# A minibinder on the strands and acidic loop of a putative monooxygenase

A tyrosine lies on one strand of the target, a putative monooxygenase from Roseisalinus antarcticus, between a cluster of charged side chains and a loop carrying two aspartates. Hydrophobic residues line the neighboring strands. An 80-residue minibinder is modelled against this surface.

Target sequence: MEQPVEQRLVAKITAVPGKEAELGQMLTRLVTDTRSEEGCLRYDLYQDPDDAGTWIFVENWASYEIWQKHVNGPGFQAFKKAIVGIAATGPYKFDDFA

Starting binder: MLFEYEFPDPDEARRFYRNVRRIAKRLGIPVNSPSGEPVLQLLVRGYRVAIIPPPGRDARRLSAEEIERIAREALRLLRR

In silico complex, binder last:
Amino acid sequence: MEQPVEQRLVAKITAVPGKEAELGQMLTRLVTDTRSEEGCLRYDLYQDPDDAGTWIFVENWASYEIWQKHVNGPGFQAFKKAIVGIAATGPYKFDDFA
Amino acid sequence: MLFEYEFPDPDEARRFYRNVRRIAKRLGIPVNSPSGEPVLQLLVRGYRVAIIPPPGRDARRLSAEEIERIAREALRLLRR
Repeated sequence: MEQPVEQRLVAKITAVPGKEAELGQMLTRLVTDTRSEEGCLRYDLYQDPDDAGTWIFVENWASYEIWQKHVNGPGFQAFKKAIVGIAATGPYKFDDFA
Repeated sequence: MLFEYEFPDPDEARRFYRNVRRIAKRLGIPVNSPSGEPVLQLLVRGYRVAIIPPPGRDARRLSAEEIERIAREALRLLRR
């Protein structure tokens, strides 16, 4: 049985052209809700100032299993459904970081 | 890798962002590719700027030293 290992990752999401403001509002709500989840250590949203449709999440989770719970959880699944036709790419893991 | 820089206010963070972007352009380093190509990502969150180099698995890599050099020059340009 493995000990928990903190997960540190970067994820990227981009908007369908013309849906930037709508996606941004949804991402802000997602950040607020996700930060309240047990085991969420960091959930920060960065944006490209010269591309209103590109965001990157910087995330820390207490373990891989907790991160899996988030990804498979009802909040994130509802978000994934809601962004159909609004997000052009992502959310997808872009890189891990120490 | 993730490099984060914090500033006294959002305007200074944006100036740093613009300086980094200008330096990268001069050096021929692609920034914020819309295609998702693994290039330098340069991002802002209020008072903070994040620099995210390409993942280590990609053919093109920037060392921490190269990024810190770019950041130092960008900081120097803020002071005049």

All structures here are computed, and each effect on binding reflects a prediction model's judgment of the interface, with nothing measured. Every mutant is built on the current lead, initially the starting binder, and compared with it.

## Around the target's tyrosine and its neighboring strands

The first mutant carries L42R and R48N. Binder L42 only grazes target P49, while binder R48 rests on target Y46, near the like charge of target R42. The model rates this mutant less likely to bind and finds no reliable pose. Losing the contact with the tyrosine may outweigh any relief from repulsion, though the new arginine could also be responsible.

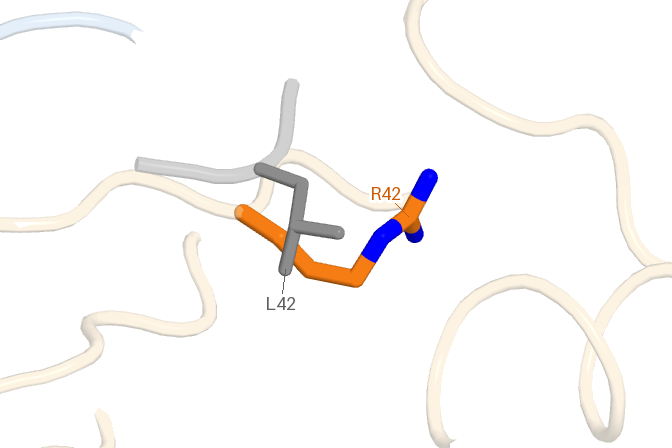
The binder's L42R mutation has no target residue near enough to draw; close-ups show old side chains in gray, new ones in orange and target residues in blue. Throughout, dashed lines are the polar contacts of just the one model drawn; a bond that most other predictions lack is treated as absent in the text.

Next come L2T and Y17F. Binder L2 sits against target V58 and F97, and binder Y17 lies on target P49 and D50, hydrogen bonding to the aspartate. Binding becomes less likely, by the model, and the placement is uncertain. The pair gives up some hydrophobic surface and the tyrosine's hydroxyl, but their effects cannot be separated.

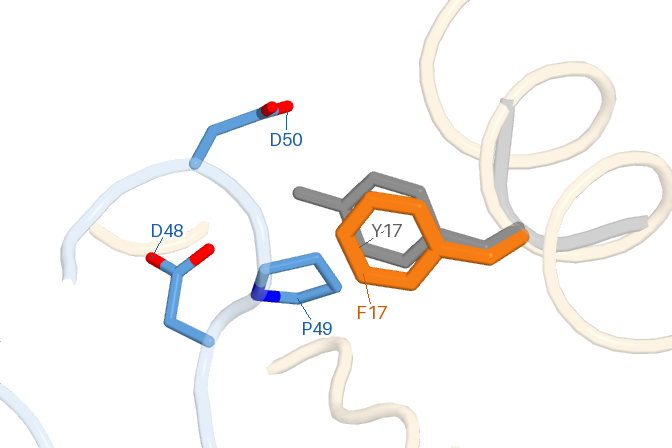
Binder Y17F is shown beside target D48, P49 and D50.

E4G and R18Q change two charged residues. Binder E4 forms a salt bridge with target R42 and a hydrogen bond with target Y46, whereas binder R18 just reaches target D50. The prediction is a mutant less likely to bind, with no settled pose. Glycine can make neither of the glutamate's bonds and tends to loosen a strand, so it is a plausible cause.

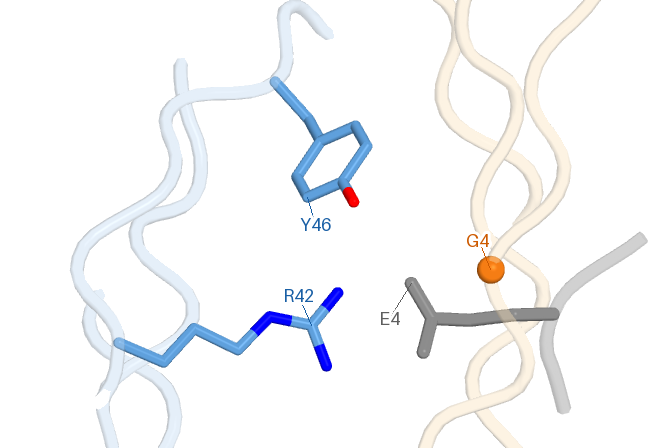
Binder E4G is shown with target R42 and Y46.

L2Y is paired with I52A. Binder L2 touches target V58 and F97, and binder I52 covers target V10, I56 and F94. This mutant is less likely to bind, according to the model, which cannot place it with confidence. Alanine may leave the hydrophobic patch undercovered, or tyrosine may fit poorly in the leucine's space.

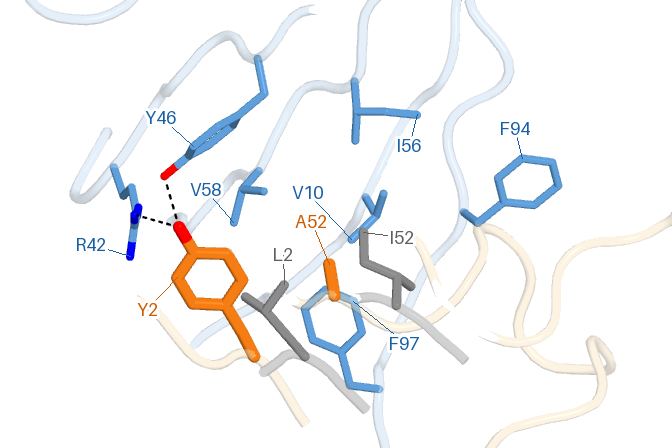
Binder L2Y and I52A are shown with target V10, I56, V58, F94 and F97.

E4R reverses the charge of the binder glutamate that engages target R42 and Y46, and Q41A trims a binder glutamine lying on target I56 and F94. The computed chance of binding falls, and no dependable pose emerges. The new arginine would face a positive charge, while the alanine offers less packing surface. The current lead is still the starting binder.

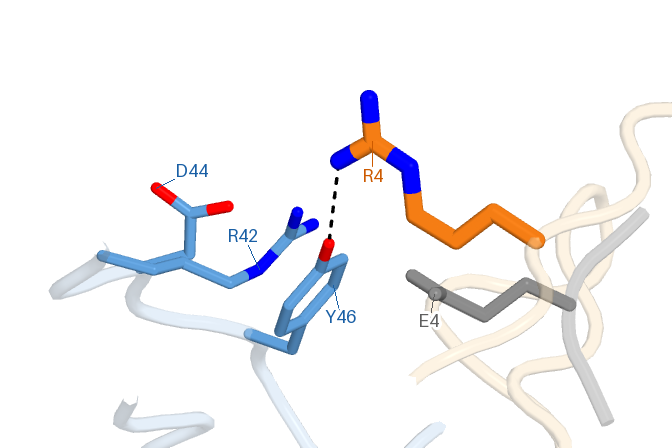
Binder E4R is shown with target R42, D44 and Y46.

## The acidic loop and the strand leading into it

Y17F returns, now with L43G. Binder Y17 contacts target P49 and D50, and binder L43 presses against target Y46, Q47, D48 and I56. By the model, this mutant is far more likely to bind, and it becomes the current lead.

Binder F17 now lies on target D48 and P49, while binder G43 only brushes target Y46 and Q47. Binder R21 gains a salt bridge to target D48 and binder R18 settles against target D50, although binder N32 stops packing on target D48. Removing the leucine may let the chains seat more comfortably beside the pairing between binder V44's backbone and target Q47's. Y17F has already appeared in a losing pair, which hints at the glycine's importance, but neither mutation is tested alone.

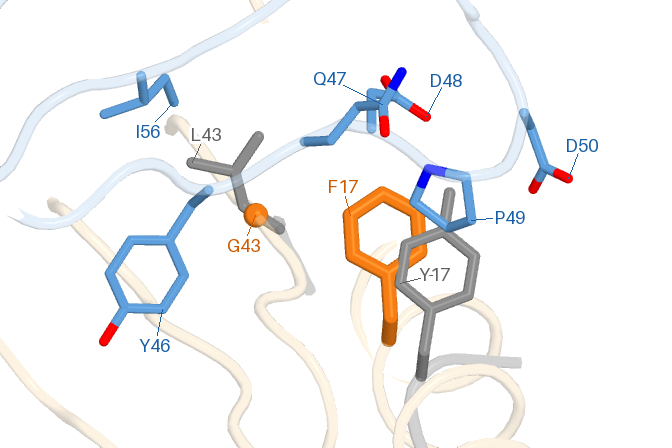
Binder Y17F and L43G are shown along target Y46, Q47, D48, P49, D50 and I56.

R21Y and I52Q replace the binder arginine bridging to target D48 and the binder isoleucine on target V10 and I56. The mutant comes out much less likely to bind in the model. Binder Y21 only skims target D50, and binder Q52 keeps just target V10. Packing is also lost between binder R18 and target D50, and between binder R48 and target Y46. The missing salt bridge and a polar amide on a hydrophobic patch could both contribute.

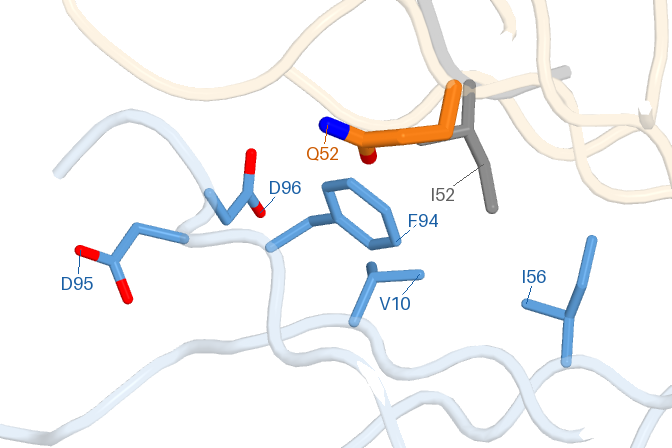
Binder I52Q is shown with target V10, I56 and F94.

G43F, R45V and A50V arrive together. Binder G43 lightly touches target Y46 and Q47, and binder A50 sits on target Y46. Binder R45 runs along target D44, L45 and Y46, forming a salt bridge with the aspartate despite nearby target R35. Predicted binding is far less likely, with no trustworthy pose. Two larger side chains may crowd the tyrosine just as the salt bridge disappears.

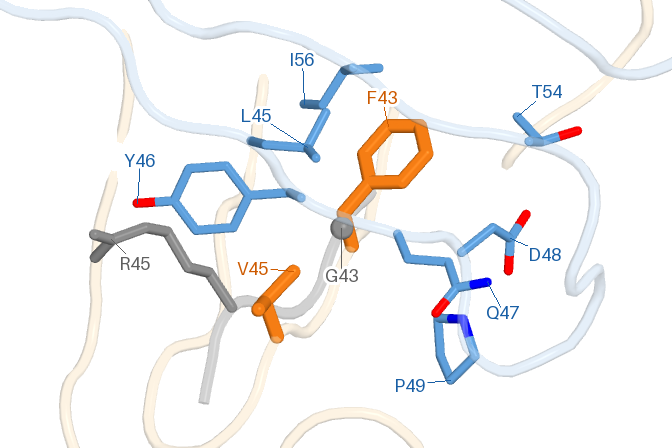
Binder R45V and G43F are shown with target L45, Y46, Q47, D48 and I56.

Another mutant combines R14N, L42H and R45V. Binder R14 rests on target P49, binder L42 grazes target I56, and binder R45 bridges to target D44. The model finds it much less likely to bind and leaves its position unresolved. Two large losses now share R45V, suggesting that this arginine matters, though other mutations accompany it both times.

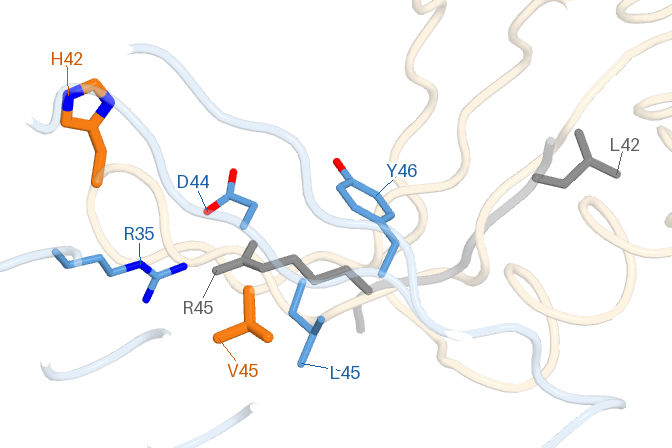
Binder R45V and L42H are shown with target R35, D44, L45 and Y46.

## The binder's loops and central strand

F7L and S35D alter two binder loop residues that have no steady contact with the target. The result is more likely to bind, by the model, and is carried forward as the current lead. Neither new residue makes a steady contact either, so direct interactions do not explain the gain. Binder R48 no longer lies near target R42 or on target Y46, which may ease repulsion and suggests that its packing is dispensable in this design.

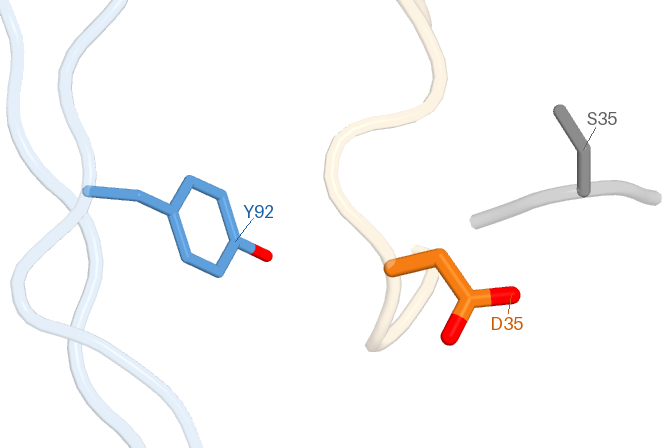
Binder S35D is shown with target Y92.

G43N and R45L revisit the binder's central strand, where the glycine lightly contacts target Y46, Q47 and I56 and the arginine pairs with target D44. The modelled likelihood of binding drops sharply, and no pose is convincing. Leucine keeps some of arginine's nonpolar surface but cannot form the salt bridge. Asparagine also adds bulk where there may be little room.

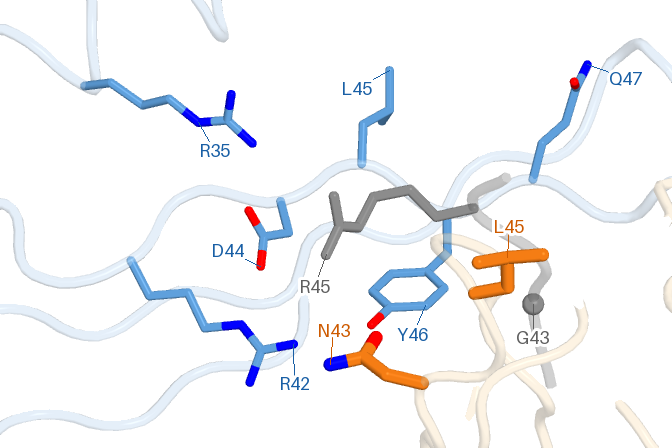
Binder R45L and G43N are shown with target R35, D44, L45, Y46 and Q47.

S33M is tried with Q41E. The backbone of binder S33 hydrogen bonds to target K12, and binder Q41 lies on target F94. Here the model calls binding far less likely and cannot dock the mutant reliably. A carboxylate against a hydrophobic surface would be costly to strip of water. Methionine could in principle keep the backbone bond, but might reshape the loop.

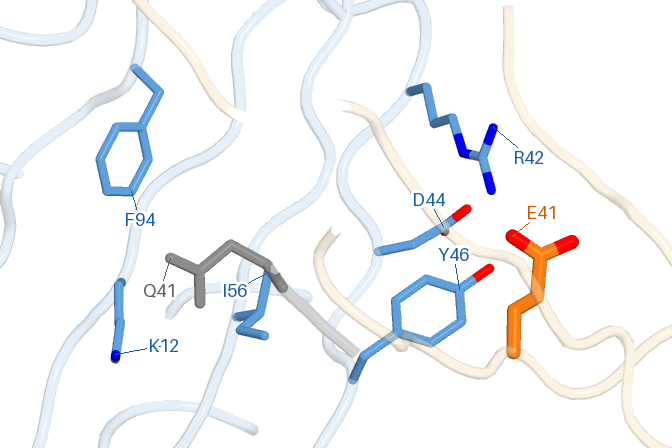
Binder Q41E is shown with target K12, I56 and F94.

## The hydrophobic patch and the edges of the site

F17Y and I52Y put tyrosines in place of the binder phenylalanine on target D48 and P49 and the binder isoleucine on target V10. This mutant is much less likely to bind, as the model sees it.

Binder Y17 hydrogen bonds to target D48 and D50. Binder Y52 reaches target V10, F94 and F97 and bonds to the backbone of target D95, while binder R21 loses its packing on target D50. The added contacts do not account for the decline. Perhaps the larger side chains disturb the overall fit, or the hydroxyls gain little in exchange for leaving water.

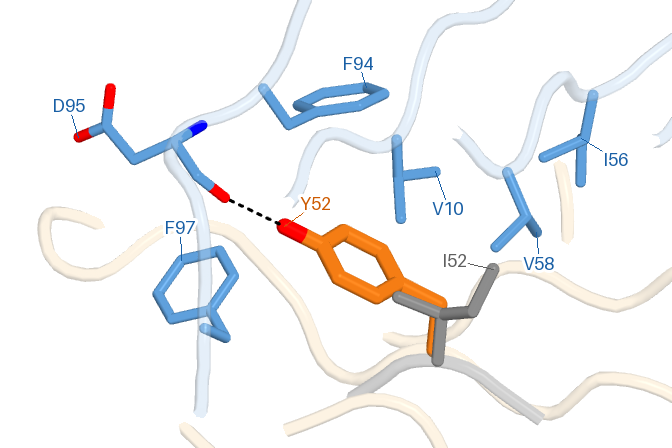
Binder I52Y is shown with target V10, F94, D95 and F97.

E4I and V44I both introduce isoleucine. Binder E4 engages target R42 and Y46, while binder V44 pairs its backbone with target Q47 and touches target P49. The model judges the mutant less likely to bind. Binder I44 preserves the valine's contacts, but binder I4 hardly reaches the glutamate's partners. The lost polar bonds are the likelier cause, in keeping with the glycine and arginine mutants at binder position 4.

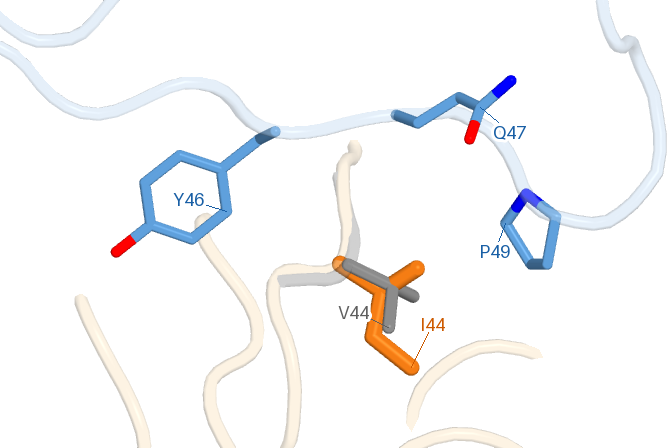
Binder V44I is shown with target Y46, Q47 and P49.

R14K shortens the binder side chain on target P49, and P55R replaces a binder proline with no steady target contact. In the model, binding is about as likely as before, so the current lead stays. Binder K14 still rests on target P49, and binder R55 picks up target F97. Lysine seems able to do the arginine's packing, and the extra contact brings no evident benefit.

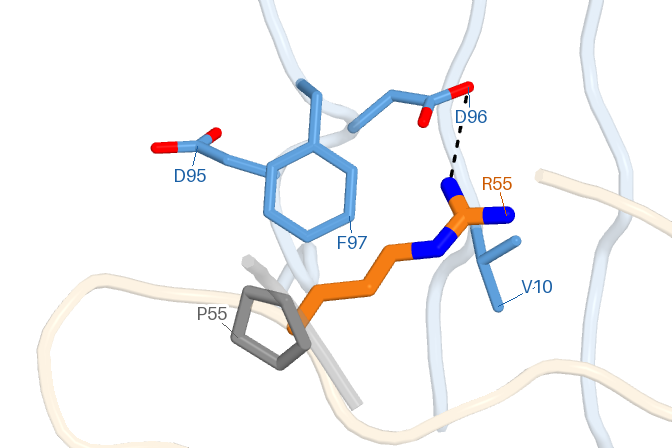
Binder P55R is shown with target V10, D95, D96 and F97.

L2E, N32L and S33Y change three binder loop positions. The leucine touches target V58, the asparagine hydrogen bonds to target D48, and the serine's backbone bonds to target K12. The mutant is predicted to be far less likely to bind and has no credible pose. Glutamate brings charge to a nonpolar contact, leucine cannot make the amide's hydrogen bond, and tyrosine may crowd the loop. Any of these could be responsible.

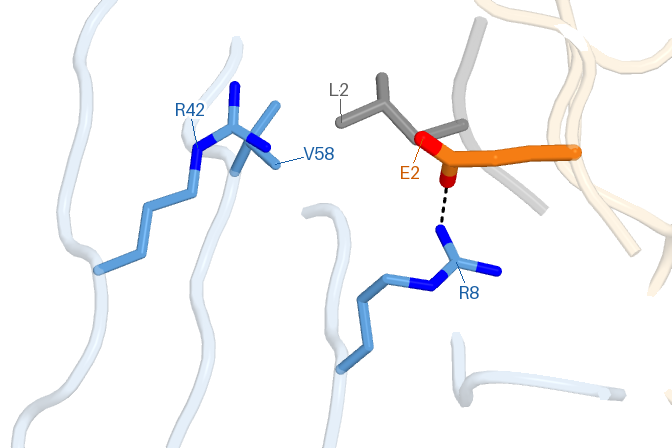
Binder L2E is shown with target R8, R42 and V58.

Q41L, I52V and I67V come as a set. Binder Q41 contacts target F94, binder I52 contacts target V10, and binder I67, in a helix, has no steady target partner. The model makes this mutant more likely to bind, and it takes over as the current lead.

Binder L41 packs against target K12 and F94, binder V52 keeps target V10, and binder V67 stays out of steady contact. Leucine plausibly suits this largely nonpolar surface better than glutamine, the smaller alanine or the charged glutamate. Its share of the gain is not isolated.

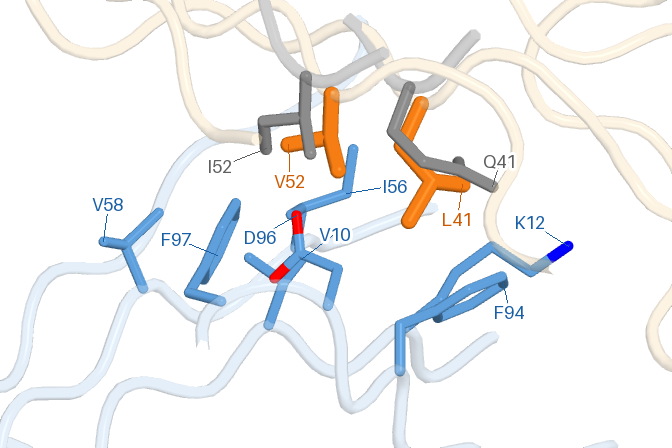
Binder Q41L and I52V are shown with target V10, K12, I56 and F94.

## The target's C-terminal end and its acidic loop

L2T reappears, this time with P54I. Binder L2 lies on target V58 and F97, and binder P54 makes no steady contact. Binding is more likely, by the model, and both mutations join the current lead.

Binder T2 keeps target V58 and hydrogen bonds to target D96 through both backbone and side chain, while binder I54 packs on target F94. Binder M1 pairs its backbone with target F97, and binder R18 packs on target D50, though binder E4 now lies near the like charge of target D44. The pair appears to secure the target's C-terminal end. Since L2T was also part of an earlier loss, its value may depend on the surrounding sequence.

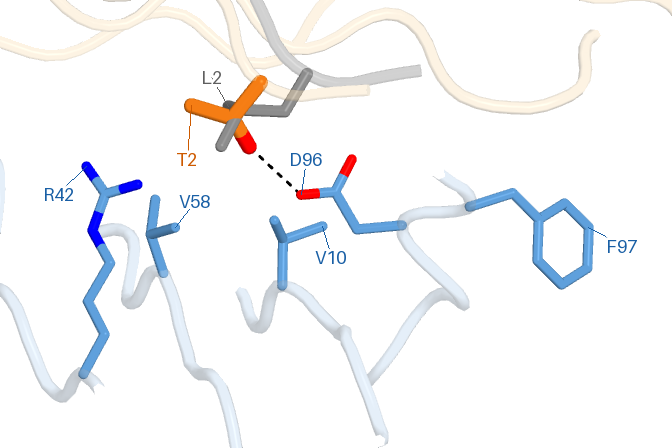
Binder L2T is shown with target V58, D96 and F97.

F17W and R18Q act on the binder helix, where the phenylalanine covers target D48 and P49 and the arginine forms a salt bridge with target D50. The computed verdict is much less likely to bind, with no well-defined pose. Tryptophan may be too large for the spot, and glutamine gives up the charge pairing. The current lead is retained.

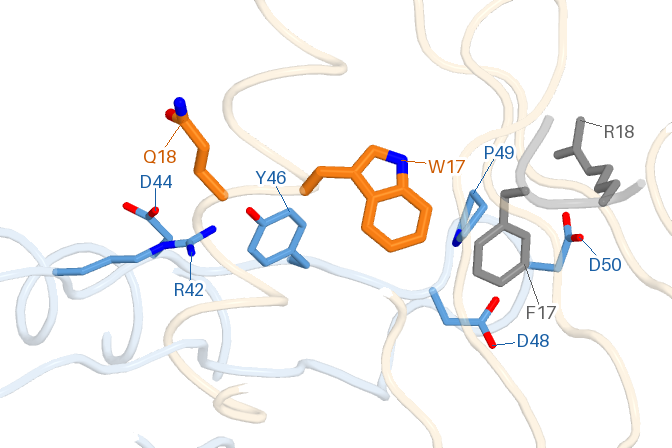
Binder F17W and R18Q are shown with target D48, P49 and D50.

## What the target asks of a binder

The best design overall carries L2T, F7L, Y17F, S35D, Q41L, L43G, I52V, P54I and I67V. The model places it confidently and rates it far more likely to bind than the starting binder.

Final binder: MTFEYELPDPDEARRFFRNVRRIAKRLGIPVNSPDGEPVLLLGVRGYRVAIVPIPGRDARRLSAEEVERIAREALRLLRR

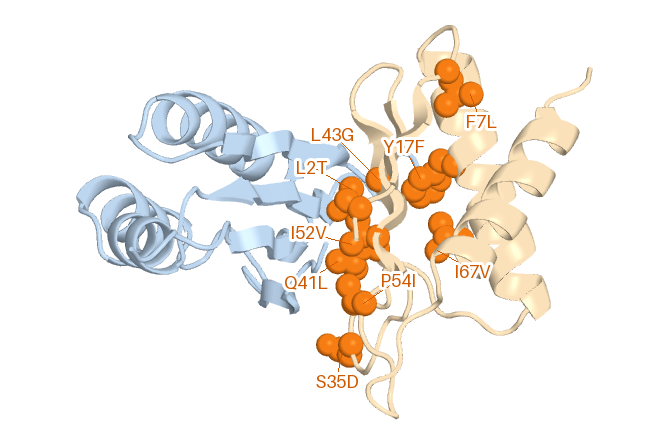
The whole final complex shows the target in pale blue and the binder in pale orange, with side chains that differ from the start as orange spheres.

Since mutations are always tested in groups, the preferences at single positions are inferences. At the center, the predictions favor a strand that pairs with target Q47 through binder V44, with small residues, binder G43 and A50, near target Y46. They favor matched charges alongside: binder E4 for target R42 and Y46, and binder R45 for target D44.

At the acidic loop, the predictions favor phenylalanine at binder position 17 over target D48 and P49, with binder R18 and R21 supplying positive charge and binder N32 a hydrogen bond. The patch of target V10, I56 and F94 is best served by aliphatic residues, here binder L41, V52 and I54. Binder M1 and T2 add hydrogen bonds to target D96 and F97.

The predictions argue against adding bulk at binder position 43, removing the salt bridges, placing polar or charged groups on the hydrophobic patch, and using larger aromatics at binder positions 17 and 52, even when these add contacts.